Mutating a nanobody against an acyl carrier protein

The nanobody covered an acidic surface of a Eubacteriales acyl carrier protein: a helix bearing both carboxylates and exposed hydrophobic side chains, together with the loops on either side.

Target sequence: MEFERIKEIISQQLGVNAESITMETSFTDDLGADSLDLVELVMALEEEFDIEMPDDEIENIKTVSDAVSFLKELL

Starting nanobody: DVQLQASGGGSVQAGGSLRLSCVASQNISYNYVLGWYRQVPGSQRERVALIYRGRPFVAGSVEGRFTISRDNAKNSIYLQMNNLKPEDSAVYYCRARRRGDYWGQGTQVTVSS

Predicted complex (target, then binder):
């Protein structure tokens, strides 16, 4: 459930094919995301799931699985 | 409604510096993404720098040259632009975004060689 919604948001924010995204996909290494992309992605996730991430956790999100796990902890 | 007013643009020689200011009409919540964007005619706006919850982020093309900062007491954000290049010439816009999405008016930056 969360993984599919997160894939859609990543696809929209980074302009990548959602079908190419796996749990092991790295935002920077595999998708070429820069720090501005990550800030926008975090904000998009916060809006989608109606949550607010802690200040320091943006740096901890490196792969898709990190994003999925982190969101499950906040939901 | 929040209104944003950008200023500080102008003409400078390559290698010069400018400081852009953006003043909000009211206090903006800490959880808004504040930032600067720029646009050259015929292109889409590109992100230059963002500040989110006190943490600054800049585009790779301006890293080491541009610095974004926020002064909550003055409801303002700033863009310090150093070592300016002709390719930095653009209209610069400030933005505040969360659920609301507010744009300032543009301020022209022109860098001559």
């Amino acid at each position: 459930m969360e993984f599919e919604r997160i894939k859609e948001i990543i696809s929209q924010q980074l302009g990548v094919n959602a079908e190419s995204i796996t749990m092991e996909t790295s935002f920077t290494d595999d998708l070429g995301a820069d720090s501005l992309d990550l800030v926008e992605l975090v904000m998009a996730l916060e809006e989608e799931f109606d949550i607010e991430m802690p200040d320091d956790e943006i740096e901890n999100i490196k792969t898709v699985s990190d994003a999925v796990s982190f969101l499950k902890e906040l939901l | 409604d929040v209104q944003l007013q950008a200023s500080g643009g102008g003409s400078v020689q390559a290698g010069g510096s400018l400081r852009l200011s953006c003043v909000a009409s009211q206090n903006i919540s800490y959880n808004y993404v504040l930032g600067w964007y720029r646009q050259v005619p015929g292109s889409q706006r590109e992100r230059v720098a963002l500040i989110y919850r006190g943490r600054p982020f800049v585009a790779g093309s301006v890293e080491g040259r541009f610095t974004i900062s926020r002064d909550n007491a003055k409801n303002s954000i700033y863009l310090q632009m150093n070592n300016l290049k002709p390719e930095d010439s653009a209209v610069y816009y400030c933005r505040a975004r969360r659920r609301g999405d507010y744009w300032g008016q543009g301020t022209q930056v022109t860098v001559s060689s």

All structures and outcomes here were computed, and none was measured. Residues are numbered sequentially along each chain, without an antibody numbering scheme. Each variant was built on and compared with the incumbent, the best design so far, and every mutation was in the binder.

1. R55P was predicted to bind far worse than the starting design. The CDR2 arginine had formed a salt bridge with target E59 and a hydrogen bond to the backbone of target D55. With proline, no reliable complex emerged, possibly because its ring restricted the loop's backbone.

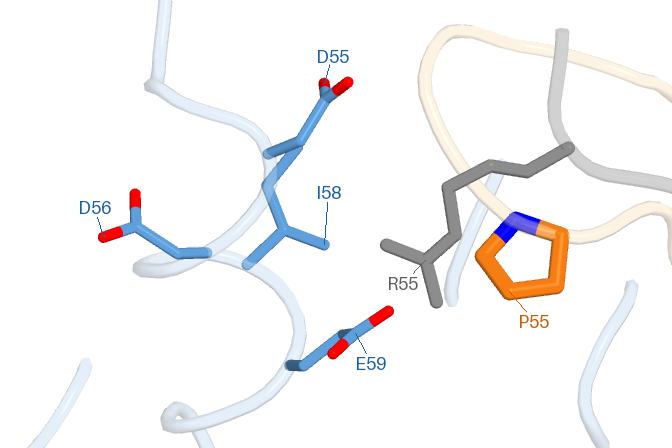
R55P is shown near target D55, D56, I58 and E59, with the old side chain gray, the new one orange and target residues blue. Only one of the repeated predictions is pictured each time, with dashes for its possible hydrogen bonds; the description keeps to bonds found in a majority of the models.

2. The predicted affinity with R55H roughly equalled the incumbent's. Histidine only grazed target E59, giving up the salt bridge and hydrogen bond. Those contacts therefore seemed dispensable, and their loss was unlikely to explain the proline result.

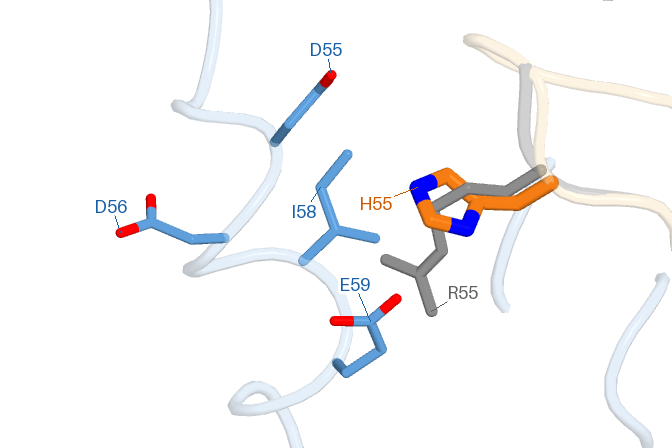
R55H is shown near target D55, D56, I58 and E59.

3. With V58L, the target was expected to be held about as tightly as before. This CDR2 valine barely reached target S35 and L36, and the larger leucine made no closer contact.

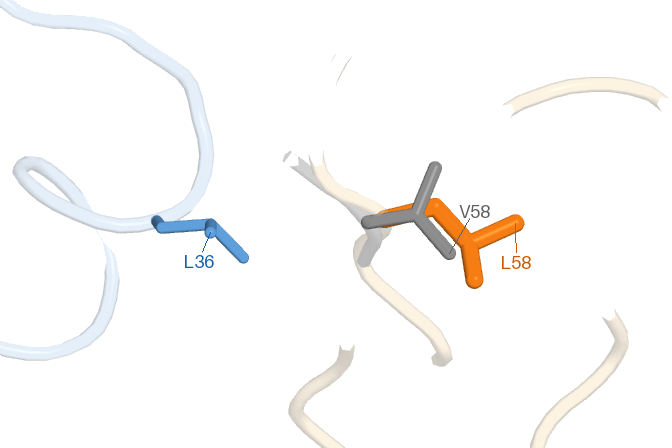
V58L is shown beside target L36.

4. V58I scored as equivalent to the incumbent in predicted binding. Isoleucine likewise only brushed target S35 and L36. A salt bridge between binder R99 and target D50 disappeared without apparent cost.

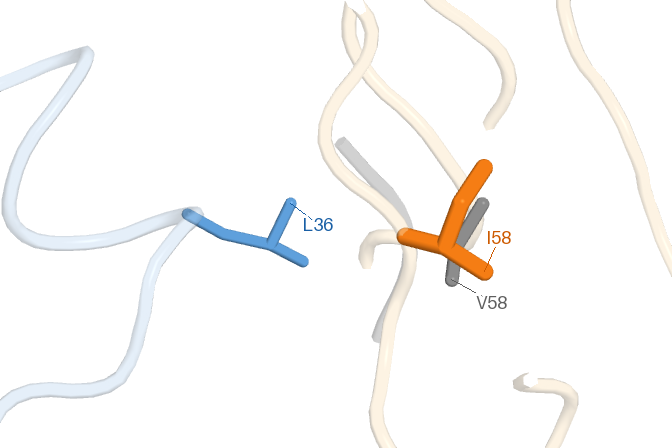
V58I is shown beside target L36.

5. The modelled affinity with Y30R/V33M exceeded the incumbent's, and both CDR1 mutations were carried forward. Arginine replaced tyrosine's hydrogen bond to target D55 with a salt bridge. Methionine kept valine's packing against target V39 and M43 and also reached E40. Elsewhere, binder Y52 gained contact with target M43, while binder R98 lost its salt bridge to target E46. Charge pairing and fuller packing were both plausible causes, but neither mutation was tested alone.

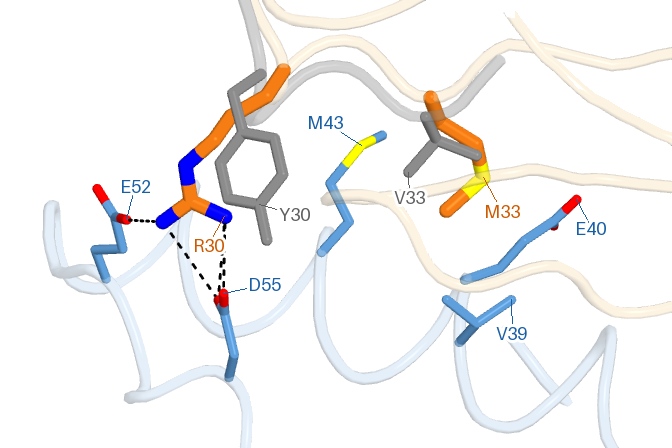
Y30R/V33M is shown with target V39, E40, M43, E52 and D55.

6. With R98H, the predicted hold on the target stayed about the same. This CDR3 arginine now lay only loosely against target M43 and E47, as did the histidine, so its charge was apparently contributing little.

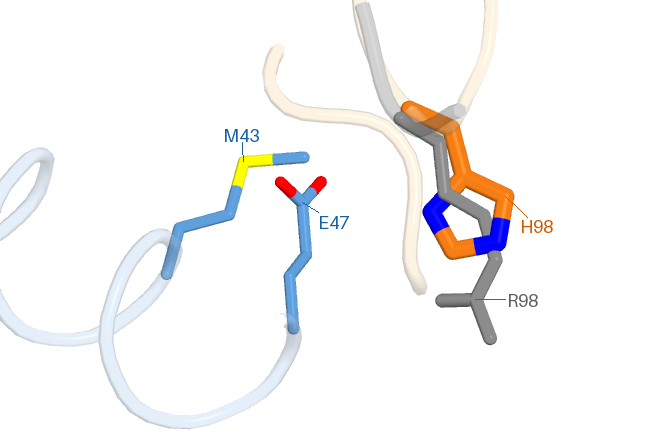
R98H is shown near target M43 and E47.

7. L50G came out far worse in predicted binding. The CDR2 leucine had rested against target L36 and E40, and without it the complex could not be modelled with confidence. Removing the side chain probably left a gap against the helix, and may also have loosened the binder's own structure.

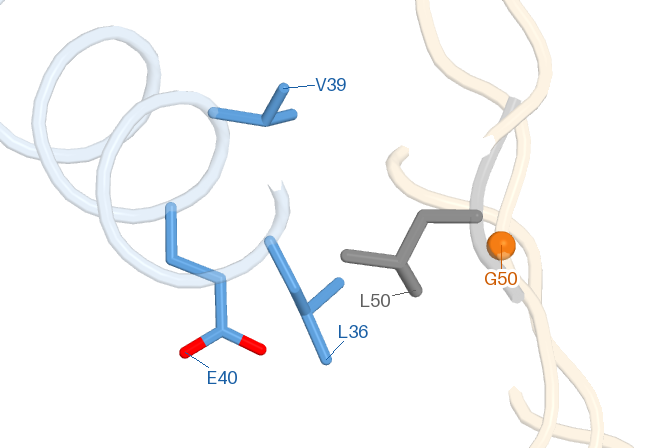
L50G is shown with target L36, V39 and E40.

8. The computed affinity with M33H fell far short of the incumbent's. Methionine had spanned target V39, E40 and M43, whereas histidine retained only M43. Binder R30 and R47 lost salt bridges to target D55 and D34, respectively. New ones, from binder R95 to target E40 and binder R97 to target E47, did not compensate. A rigid, polar ring seemed a poor fit for this hydrophobic patch.

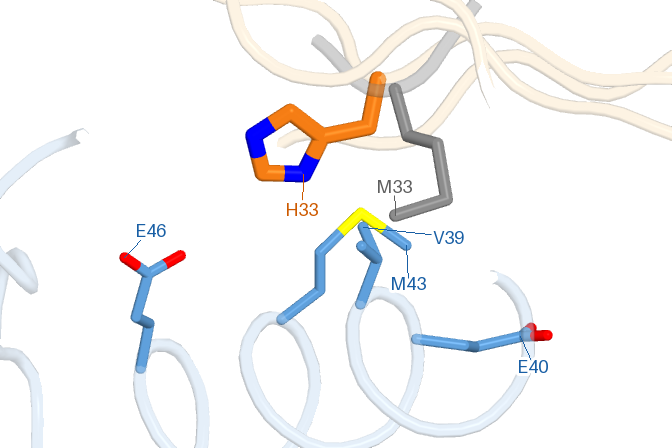
M33H is shown with target V39, E40, M43 and E46.

9. With N31R, the target was expected to be held about equally well. The CDR1 asparagine had skimmed target E52. Arginine skimmed both E52 and M43 without forming a salt bridge, and binder R97 lost its packing against target M43. Extra positive charge was not automatically useful, even on an acidic surface.

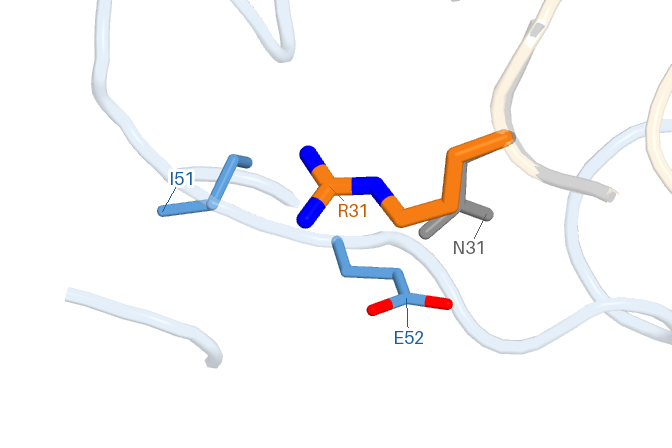
N31R is shown near target I51 and E52.

10. Y52D/R98T was predicted to bind far worse, and gave no trustworthy docked structure. The CDR2 tyrosine had lain against target V39 and M43 and hydrogen-bonded to E46, while binder R98 was peripheral. Aspartate was the likelier culprit, since it would bring negative charge toward target E46, but the pair could not separate the two effects.

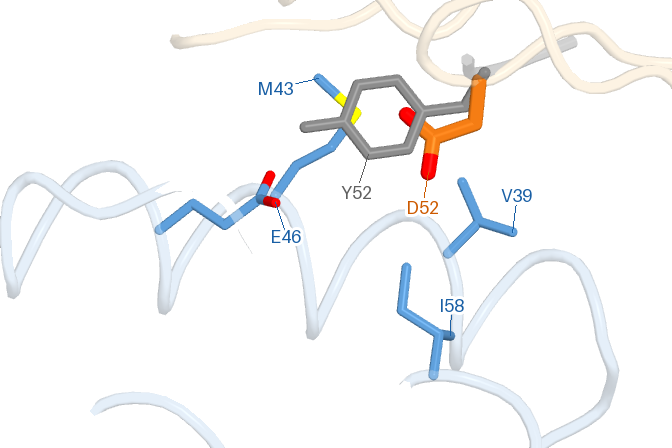
Y52D is shown with target V39, M43, E46 and I58.

11. The predicted affinity with Y52V trailed the incumbent's by a wide margin, again without a dependable binding geometry. Changing this position alone was thus enough to disrupt the model, even with no added charge. Valine, like aspartate, presumably lacked the reach to cover target V39 and M43 and could not replace tyrosine's hydrogen bond to E46.

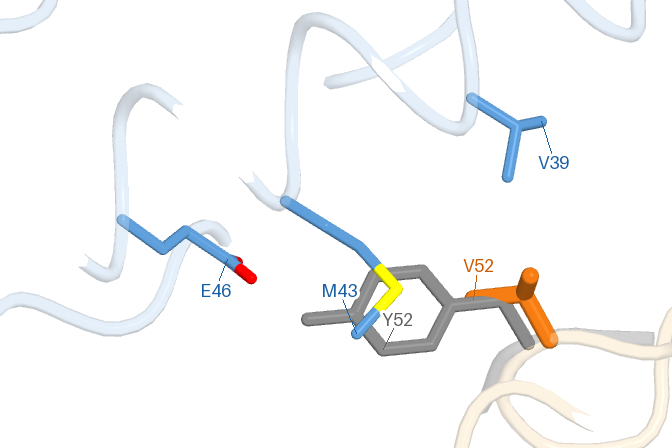
Y52V is shown with target V39, M43 and E46.

12. With F57G, the modelled grip on the target was essentially unchanged. The CDR2 phenylalanine had packed against target V39, which glycine scarcely touched. Contacts shifted around it: binder L50 picked up target V39, binder Y52 traded target V39 for V42, and binder R53 lost its salt bridge to target D55 but leaned on E46. This rearrangement may have absorbed the loss of the ring.

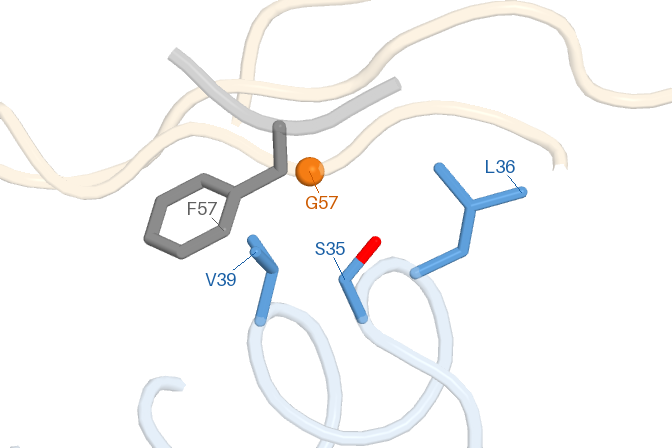
F57G is shown with target S35, L36 and V39.

13. R98G bound better in the prediction and became the incumbent. Arginine had made only glancing contact with target M43 and E47, and glycine kept just that with M43. Binder V58 gained a backbone hydrogen bond to target S35, while binder R97 stopped packing against target M43. Since histidine had been neutral here, glycine's small size or flexibility may have helped the binder settle, though the local contacts did not explain the gain.

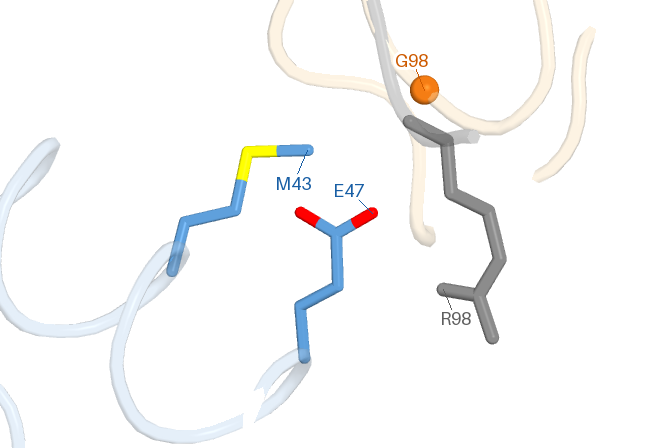
R98G is shown near target M43 and E47.

14. The affinity computed for R53Y lay far below the incumbent's. This CDR2 arginine had formed salt bridges with target E46 and E52, packed against E52 and D55, and hydrogen-bonded to the backbone of target M53. Tyrosine kept only packing and a hydrogen bond with E52, and binder Y52 and F57 lost contact with target I58 and E59, respectively. A neutral ring apparently could not replace a long, positive side chain among these carboxylates.

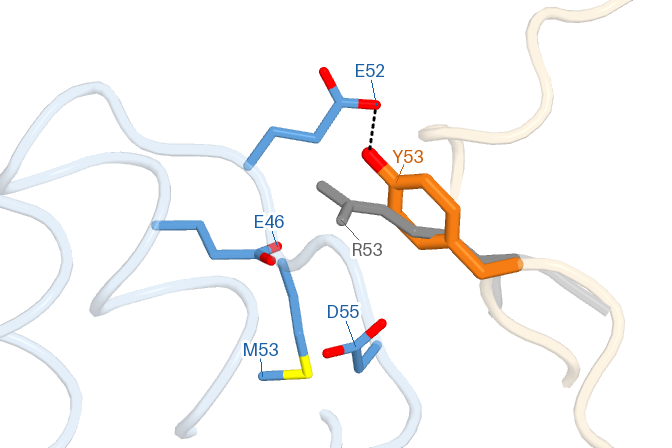
R53Y is shown with target E46, E52, M53 and D55.

15. With V58M, the target was predicted to be held about as firmly as before. The hydrogen bond to target S35 persisted, as suited a contact made through the binder's backbone. Binder R55 lost its salt bridge to target E59, again at no evident cost.

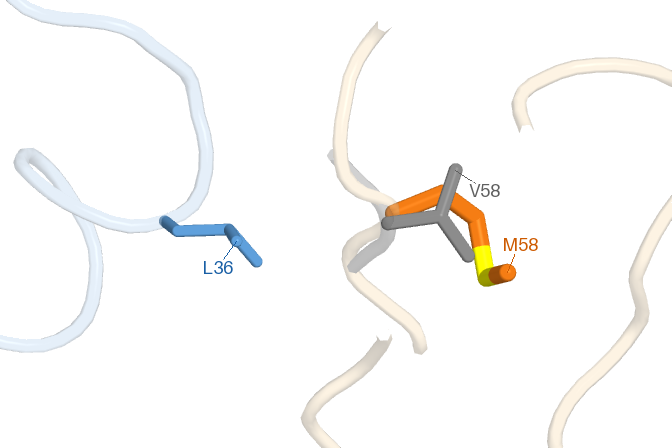
V58M is shown beside target L36.

16. R55G improved predicted binding and was carried forward. Glycine gave up the salt bridge to target E59 and only just touched target D56. However, binder R30 gained a hydrogen bond to the backbone of target M53, binder N31 gained one to target E52, and binder L50 packed against target V39. Binder M33, R47 and L50 ceased packing against target E40. Given the proline and histidine results, backbone freedom may have let the loops seat better.

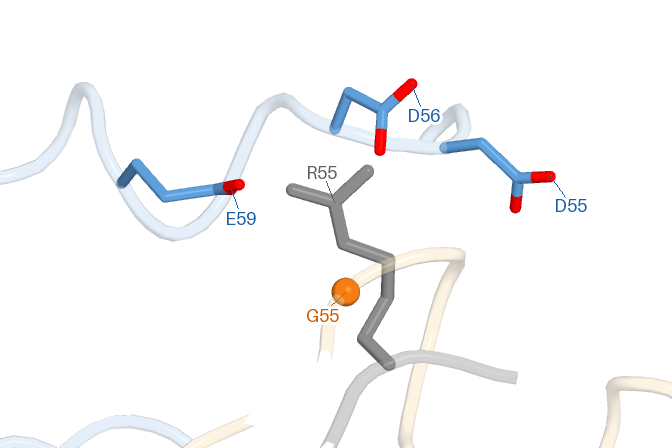
R55G is shown near target D55, D56 and E59.

The best design overall carried Y30R/V33M/R55G/R98G. It was predicted to bind far better than the starting nanobody, with a confidently modelled interface.

Final nanobody: DVQLQASGGGSVQAGGSLRLSCVASQNISRNYMLGWYRQVPGSQRERVALIYRGGPFVAGSVEGRFTISRDNAKNSIYLQMNNLKPEDSAVYYCRARGRGDYWGQGTQVTVSS

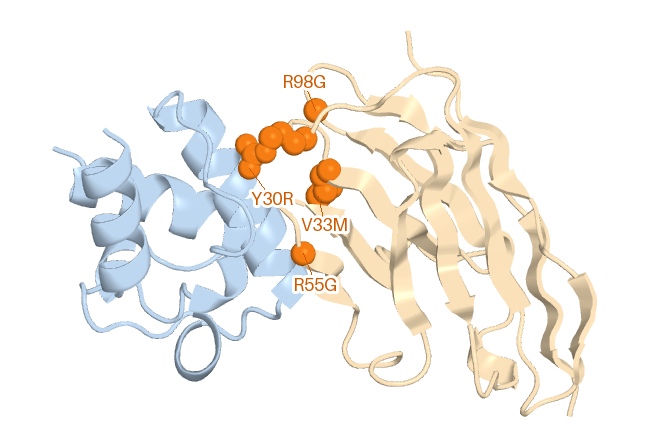
The whole final complex is shown with the target pale blue, the binder pale orange and the side chains that differ from the start as orange spheres.

The predictions favored a hydrophobic core surrounded by well-placed positive charges. Target L36, V39 and M43 were best covered by leucine at binder position 50, methionine at 33 and tyrosine at 52, whose hydroxyl also reached target E46. Around them, binder R53 paired with target E46 and hydrogen-bonded to the target's M53 backbone, while binder R30 paired with target E52 and D55. R30 and M33 earned their place only as a pair. The binder's framework R47 engaged target D34, D37 and E40, and its R97 also engaged E40, although neither arginine was varied.

At the edges, the models preferred glycine to arginine at binder positions 55 and 98, and were indifferent to the changes tried at 31, 57 and 58. They argued against stripping the side chain at binder position 50, shortening it at 52, or introducing histidine at 33, tyrosine at 53 or proline at 55.